Designing a minibinder against a Bacillota Se/S carrier protein-like domain

The surface this binder covers is one face of a helix, together with the strands and loops beside it. It mixes small polar side chains with exposed hydrophobic ones and several charges, mostly positive. It belongs to a putative Se/S carrier protein-like domain-containing protein from Bacillota, and the sequence shown may be one domain of that protein.

Target sequence: MPSQYYFVFASKSQAIYMESQFRKNGLNLELKPTPSKLGKSCSYSLVSHGEVADIKRIRDQILSSKMSLKGVFQAVKTGQHTNFKKVF

Starting binder, 79 residues: QEEEEEEEEEEEELLELLKKQGGPQVEEEAQDLLQFLKIISNQEDAEEIFERTLKIFQDDGIPPEIIKKLKKIFRKRIA

A model of the two together, with the target as the first chain:
């Protein structure tokens, strides 16, 4: 199964903007509230499943758009709990 | 020019309104939103992106006066 990754943005507006830009290019990422374990309760993230190479490409596109990306986190399920590991 | 000063005044009015009606989190979002408006103002899908952003702000409980000011700034930028 492909891993699930969270692209955590500095602001809601930047996450909304990048979701729209990716959708125009045929890439549909899920826009979700950022989990509380990853930071401030009022921020938003883009969520994707994929291989690390695809995730790195998405990160590079976000950074080239001059957005403030806090980090990219892999969701890791341990039993009934979901933990996060920063991968970029 | 005088047009550039008018835009700065409206942005300052928005920031002051946000300080009066919001807290530190709202002020941080306002600065990001002003940069966001600069980014999208010249794009063909700017209206779609702006409306999506406003919907989320309304659902999060942003005061209607702030929403009204944001619309005014956006309309002026795309004119």
């Amino acid at each position: 199964m492909p891993s699930q990754y969270y692209f955590v943005f500095a602001s809601k507006s930047q996450a909304i903007y990048m979701e729209s830009q990716f959708r125009k290019n045929g890439l549909n990422l899920e826009l979700k509230p950022t989990p509380s374990k990853l930071g401030k309760s009022c921020s938003y993230s883009l969520v994707s499943h994929g291989e690390v190479a695809d995730i790195k490409r998405i990160r590079d596109q976000i950074l080239s758009s001059k957005m403030s990306l806090k980090g990219v986190f892999q969701a890791v399920k341990t039993g009934q709990h979901t933990n996060f590991k920063k991968v970029f | 020019q005088e047009e550039e000063e008018e835009e700065e005044e409206e942005e300052e009015e928005l920031l002051e309104l946000l300080k009066k009606q919001g807290g530190p989190q709202v002020e941080e979002e306002a600065q990001d939103l002003l940069q966001f408006l600069k980014i999208i103002s010249n794009q063909e899908d700017a209206e779609e992106i702006f409306e999506r952003t406003l919907k989320i702000f309304q659902d999060d409980g942003i005061p209607p006066e702030i929403i009204k000011k944001l619309k005014k700034i956006f309309r002026k930028r795309i004119a």

The binder initially lays its second and third helices against the target's Ser13, Ile16, Tyr17, Ser20 and Tyr44, while its acidic side chains pair with target Lys12, Lys24 and Lys40. Every structure and binding effect here is computed rather than measured. Each variant is made from and compared with the current lead, which at first is the starting design.

1. What does Glu29Thr/Leu33Phe/Ile56Val do across the two contacting helices? Result: The predicted effect is neutral, and the starting design stays. In that design, binder Glu29 rests against target Lys12, binder Leu33 grazes target Ser13, and binder Ile56 lies on target Ile16 and Tyr44. The variant cannot be placed reliably on the target, so the fate of these contacts is unknown.

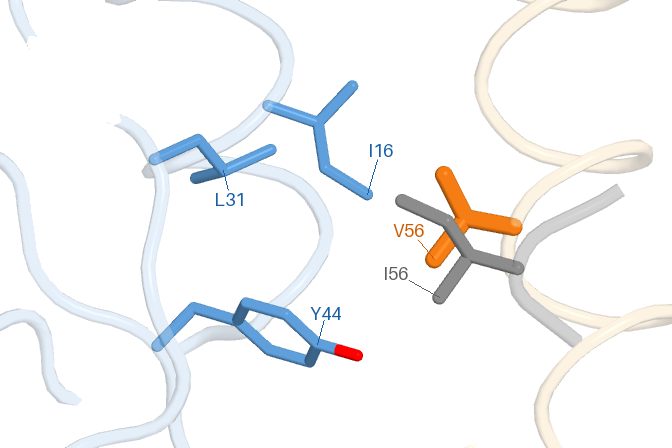
Ile56Val beside target Ile16, Leu31 and Tyr44, with the old side chain in gray, the new one in orange and target residues in blue. Throughout, dashed lines are the polar contacts of just the one model drawn; the discussion ignores those that don't recur across predictions.

2. Does Glu3Asn, in the binder's first helix, make a difference? Result: Predicted binding is about the same, and the change is not kept. Neither side chain has a lasting contact with the target. A hydrogen bond appears elsewhere, between binder Asp60 and target Tyr44, without an evident benefit.

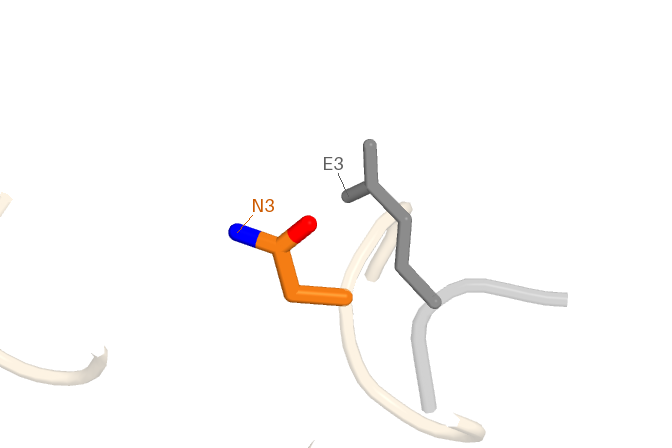
Glu3Asn, with no target residue near enough to draw.

3. What happens with Leu33Phe alone? Result: There is no clear predicted gain or loss, so leucine stays. It only brushes target Ser13 from the second helix. The model gives no dependable placement for the variant, leaving it unclear whether the larger ring finds anything to touch.

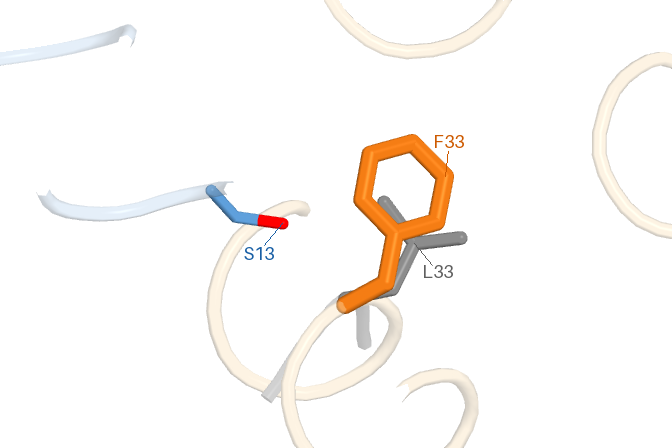
Leu33Phe next to target Ser13.

4. How does Asp32Asn/Phe36Asn/Arg52Lys fare? Result: It is predicted to bind about as well as the current lead, which stays. Binder Asn32 still touches target Ser11, but Asn36 gives up the ring's packing against target Ser13 and Tyr17 for glancing contacts. Binder Lys52 meets target Ile16, loses arginine's salt bridge to target Glu19 and remains near the like charge of target Arg23. Elsewhere, binder Glu48 gains a hydrogen bond to target Ser20, while binder Ile39, Asp45 and Ile49 lose their packing. Opposing effects may cancel.

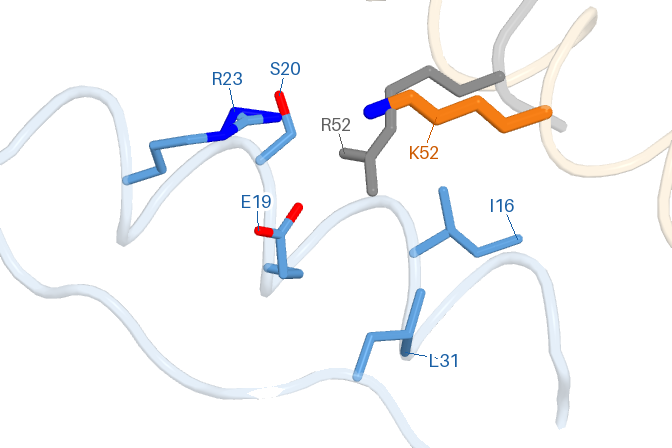
Arg52Lys among target Ile16, Glu19, Ser20 and Arg23.

5. What follows from Glu7Ala/Phe36Asn/Glu44Pro? Result: The predicted effect is positive, and this variant becomes the current lead. Binder Asn36 trades aromatic packing on target Ser13 and Tyr17 for a hydrogen bond to that serine, whose hydroxyl is a natural partner for an amide. Binder positions 7 and 44 have no stable target contact before or after, though alanine may favor the first helix and proline may stiffen the loop between the contacting helices. No single change can take the credit, and Phe36Asn also occurs in the neutral variant 4.

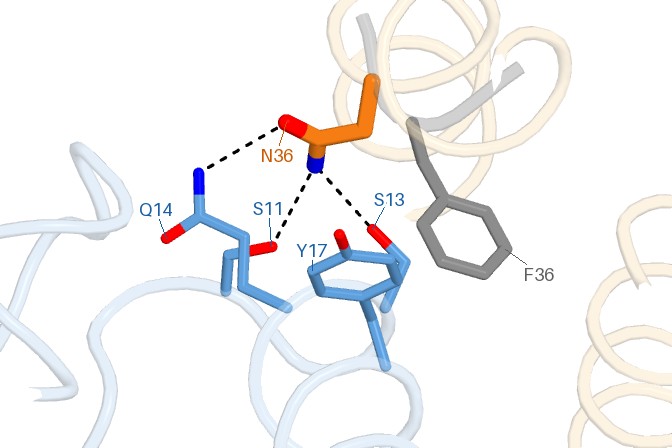
Phe36Asn with target Ser11, Ser13, Gln14 and Tyr17.

6. What about Glu2Pro, at the start of the first helix? Result: It brings a predicted gain and is carried forward. Neither residue stays in touch with the target, so contacts do not explain the outcome. Proline is often well tolerated in a helix's first turn, and an indirect effect on the binder's fold is possible.

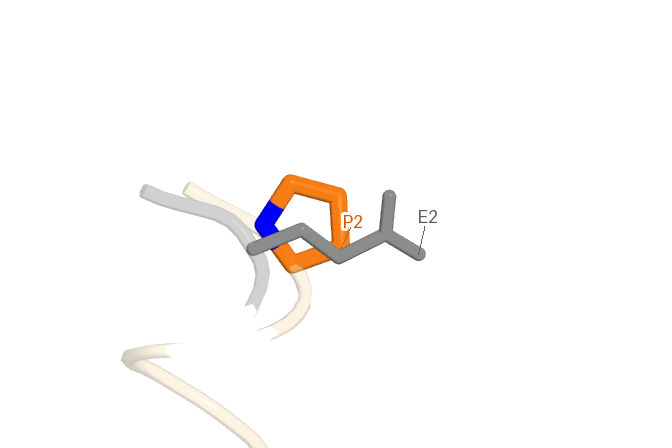
Glu2Pro, with the old binder laid onto the new pose and no target residue close enough to draw.

7. How does the binder respond to Gln25Glu/Arg52Phe/Asp60Phe? Result: The predicted loss is large, and the variant is dropped. In the current lead, Gln25 touches target Cys42, Arg52 pairs with target Glu19, and Asp60 makes a salt bridge to target Lys12 and a hydrogen bond to target Tyr44. Phenylalanine can supply neither kind of polar bond, which plausibly contributes. The variant has no trustworthy modelled arrangement, however, and the changes cannot be judged separately.

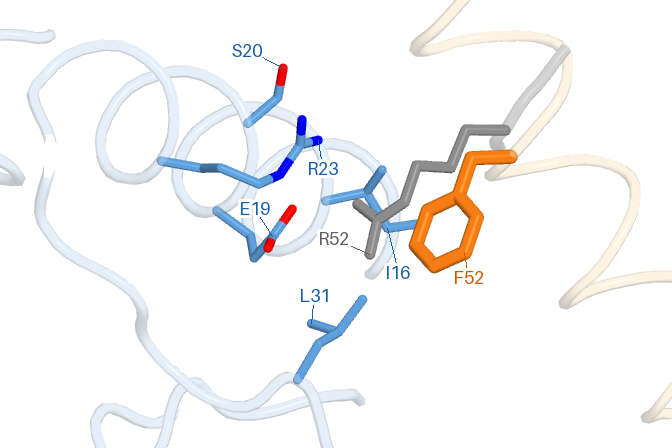
Arg52Phe near target Ile16, Glu19, Ser20 and Arg23.

8. What is the effect of Ile56Ser in the third helix? Result: The variant is predicted to bind worse and is set aside. Serine hydrogen-bonds to target Lys12 and Tyr44 and still lies against the tyrosine, but loses isoleucine's contact with target Ile16. Although some contacts form elsewhere, binder Glu29 loses its salt bridge to target Lys12, and binder Asp32 loses hydrogen bonds to target Ser11 and the Ser13 backbone. The new polar bonds apparently do not make up for what is disturbed.

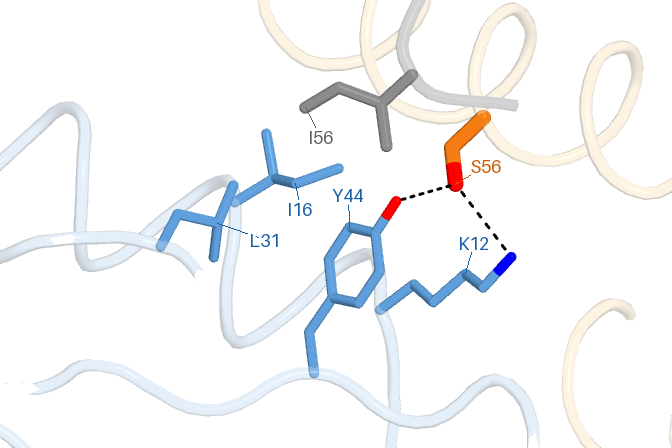
Ile56Ser with target Lys12, Ile16, Leu31 and Tyr44.

9. Where does Leu33His/Asn36Ser/Thr53Glu take the design? Result: The predicted effect is strongly negative, so the current lead stands. There, binder Asn36 hydrogen-bonds to target Ser11, Ser13 and Gln14, binder Leu33 skims target Ser13, and binder Thr53 sits against target Ile16. Serine may be too short to replace the amide, and glutamate would bring charge to a hydrophobic contact. These ideas remain tentative because the variant's position on the target is unresolved.

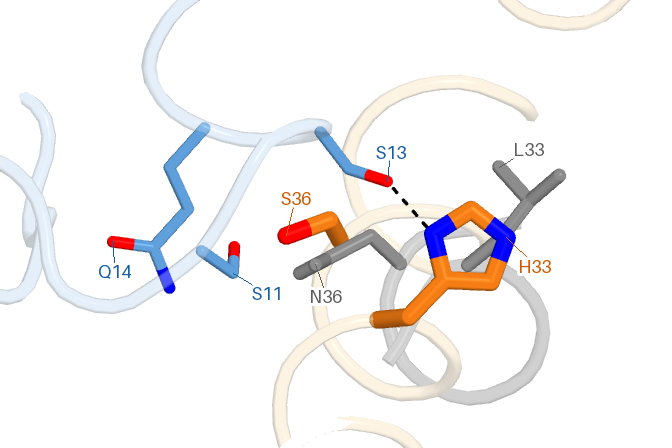
Asn36Ser and Leu33His near target Ser11, Ser13 and Gln14.

10. What does lengthening an acid in the second helix, Asp32Glu, do? Result: It gives a predicted loss, and aspartate stays. Binder Asp32 hydrogen-bonds to target Ser11 and Ser13, including the Ser13 backbone, whereas glutamate merely rests against Ser11. Since the charge is unchanged, the likely cause is geometry: an extra methylene carries the carboxylate out of position.

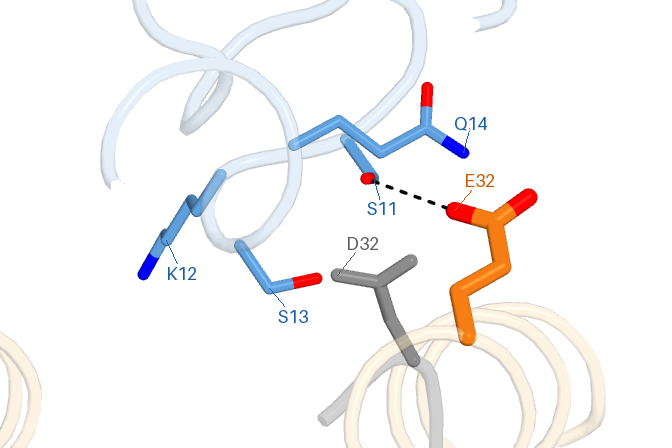
Asp32Glu beside target Ser11, Lys12, Ser13 and Gln14.

11. How does Gln25Phe, early in the second helix, turn out? Result: It is predicted to bind worse and is not adopted. Glutamine lies against Cys42 in a target loop, while phenylalanine finds no consistent partner. The change seems to sacrifice a contact and may leave a hydrophobic ring exposed.

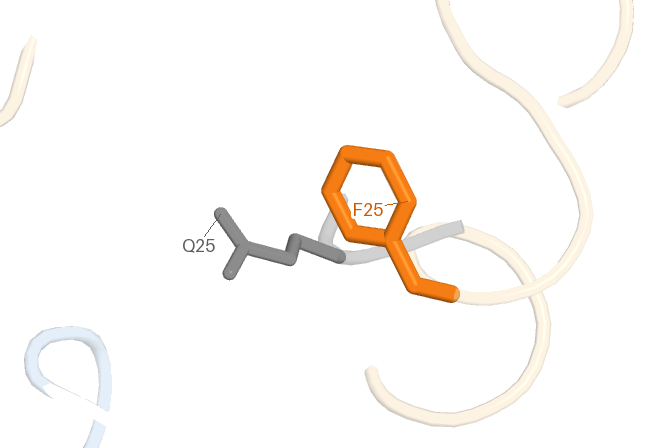
Gln25Phe, with the old binder overlaid on the new pose and no target residue within drawing range.

12. What happens with Ile56Lys? Result: The variant is predicted to bind far worse, and isoleucine remains. Lysine still touches target Ile16 but no longer target Tyr44. Binder Asp60 also loses its hydrogen bond to that tyrosine, and binder Asp32 loses its bonds to target Ser13, despite added packing by binder Arg52 and Thr53. A long, positive side chain probably fits poorly on a hydrophobic patch so near target Lys12.

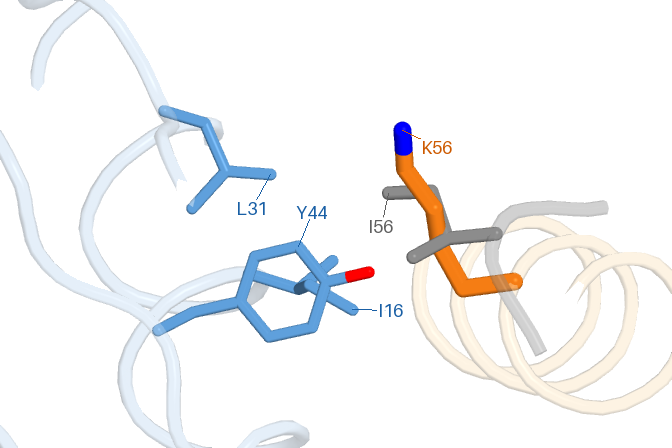
Ile56Lys with target Ile16, Leu31 and Tyr44.

13. What comes of Asn36Gly/Thr53Ser/Asp60Glu? Result: A large predicted loss leaves the current lead in place. Glycine removes the amide that bonds to target Ser11, Ser13 and Gln14, and may loosen the second helix. Serine lacks threonine's methyl group at the contact with target Ile16, and glutamate lengthens the acid that engages target Lys12 and Tyr44. Any of these could matter, but no reliable complex emerges to show what breaks.

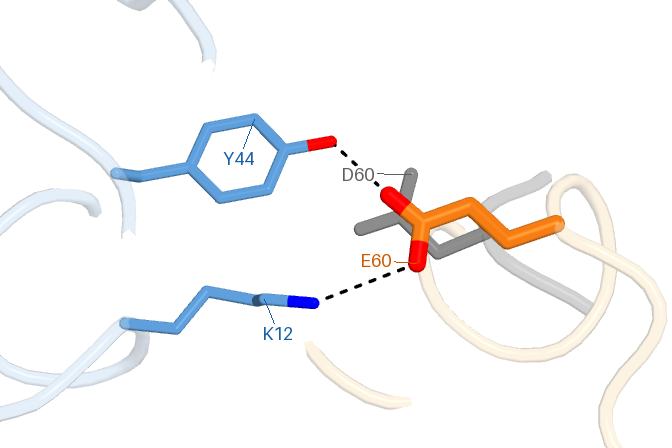
Asp60Glu next to target Lys12 and Tyr44.

14. How does Glu3Asn/Asp32Asn/Ile78Leu compare? Result: Its predicted effect is negative, and none of it is kept. Binder positions 3 and 78, in the first and fourth helices, make no persistent target contact either way. Binder Asn32 touches target Ser11 without aspartate's hydrogen bonds, and the salt bridge from binder Glu29 to target Lys12 disappears. Asp32Asn is the likeliest cause, but it is not isolated here and is also part of the neutral variant 4, made before these bonds appear in the lead.

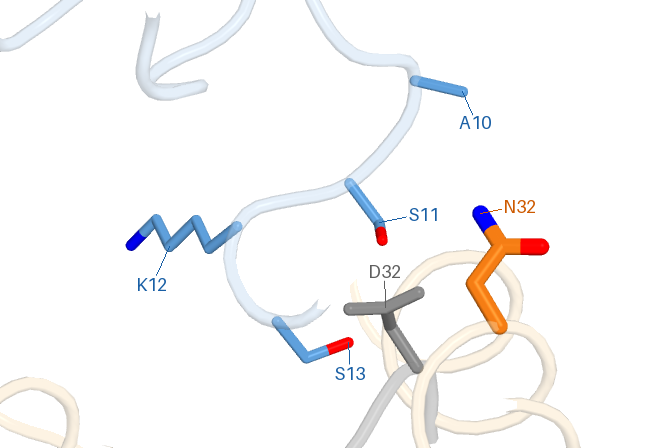
Asp32Asn among target Ala10, Ser11, Lys12 and Ser13.

15. And what does Asp32Leu do? Result: There is a predicted loss, so aspartate is retained. Leucine keeps the contact with target Ser11, but its side chain cannot form hydrogen bonds. Binder Asn36 also loses its bonds to target Ser11 and Gln14, and binder Glu29 its salt bridge to target Lys12. This suggests that the aspartate helps hold its polar neighbors in place.

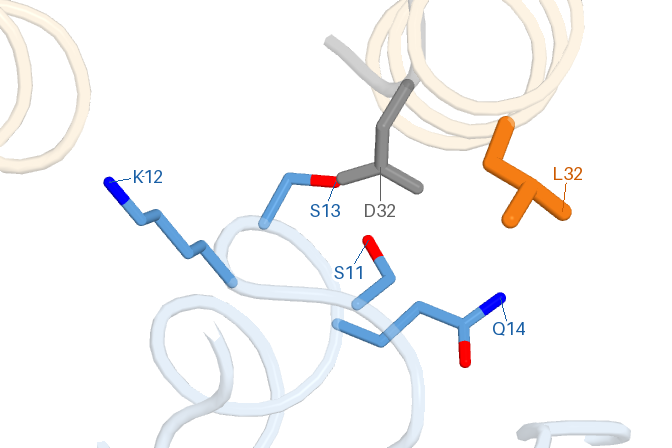
Asp32Leu near target Ser11, Lys12, Ser13 and Gln14.

16. What is the outcome of Ile56Ala? Result: Predicted binding is essentially unchanged, and the current lead stays. Alanine touches target Lys12 and Tyr44 instead of Ile16 and Tyr44, while hydrogen bonds along the binder's second helix rearrange, with some gained and some lost. Set beside the serine and lysine variants, this suggests that nonpolar character matters more than bulk here.

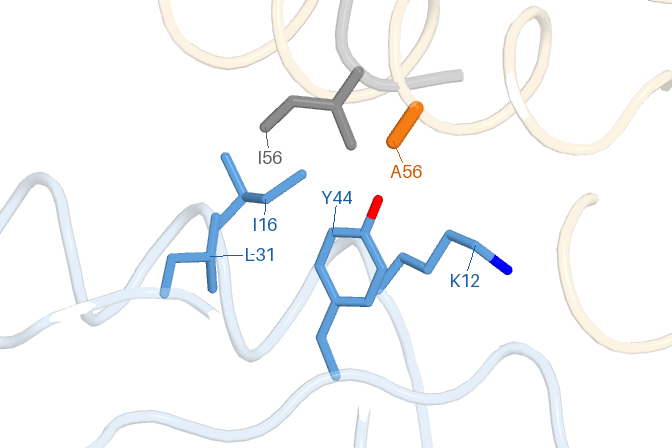
Ile56Ala beside target Lys12, Ile16, Leu31 and Tyr44.

17. What does Phe57Tyr do in the third helix? Result: The variant is predicted to bind better and becomes the current lead. Both rings lie against target Lys12, and the added hydroxyl shows no hydrogen bond to the target. Elsewhere, binder Glu28 gains a salt bridge to target Lys40, and binder Arg52 gains packing against target Ile16. The benefit may come from a small shift in how the binder sits.

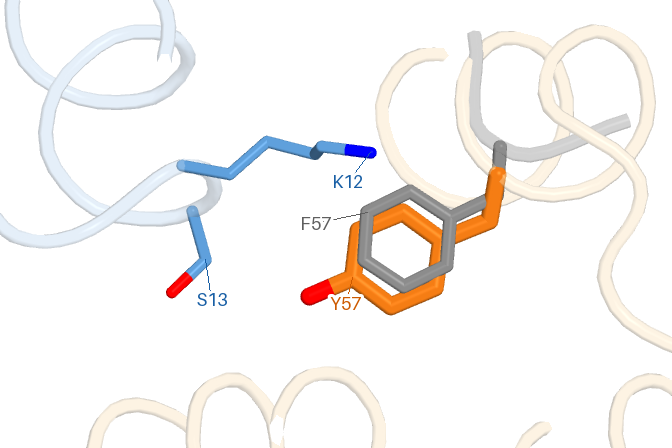
Phe57Tyr with target Lys12 and Ser13.

18. How does Thr53Ile, in the same helix, fare? Result: The predicted effect is negative, and threonine stays. Isoleucine keeps the contact with target Ile16 and adds one with target Ser13, so the contacts alone do not explain the loss. A larger side chain with no hydroxyl may be less suited to this boundary between hydrophobic and polar surface.

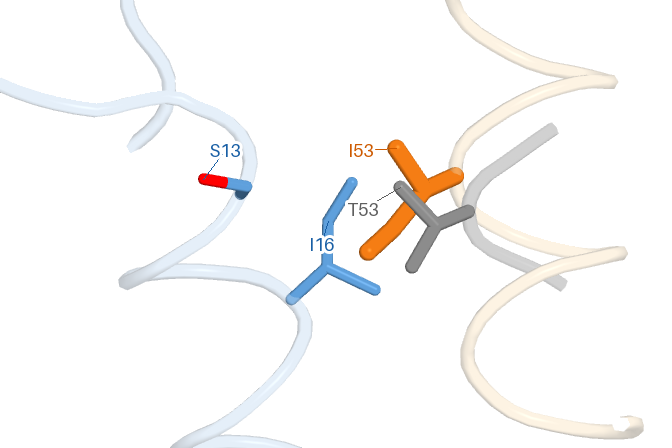
Thr53Ile next to target Ser13 and Ile16.

The best design overall is variant 17, which carries Glu2Pro/Glu7Ala/Phe36Asn/Glu44Pro/Phe57Tyr. It is predicted to bind far better than the starting design, with moderate confidence in its modelled interface.

Final sequence: QPEEEEAEEEEEELLELLKKQGGPQVEEEAQDLLQNLKIISNQPDAEEIFERTLKIYQDDGIPPEIIKKLKKIFRKRIA

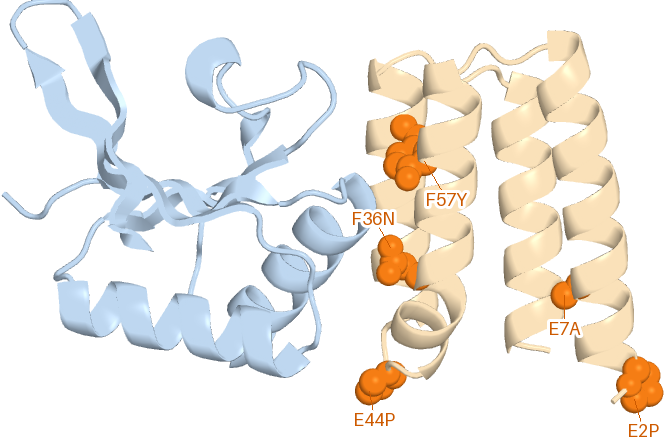
The whole final complex, with the target in pale blue, the binder in pale orange and side chains that differ from the start as orange spheres.

What does this target want from a binder? At the target's Ser11, Ser13 and Gln14, the predictions favor short hydrogen-bonding side chains: aspartate at binder position 32 and, on less direct evidence, asparagine at 36. Over target Ile16 and Tyr44, they favor a nonpolar residue at binder position 56, where isoleucine and alanine do about equally well, and threonine over isoleucine at 53. Target Lys12 is met by the binder's acids Glu29 and Asp60 and by a ring at 57, preferably tyrosine. Binder Ile39, Gln43 and Ile49 cover target Tyr17, while binder Glu28, Asp45 and Arg52 pair with target Lys40, Lys24 and Glu19, respectively, though none of these binder residues is tested alone.

The predictions disfavor a longer or hydrophobic side chain at binder position 32, serine or lysine at 56, and phenylalanine in place of Gln25. Combined changes that replace binder Asn36 or Asp60 bring large predicted losses, though the blame cannot be divided. Overall, they favor keeping the closely fitted polar contacts beside a modest nonpolar patch over simply adding hydrophobic bulk.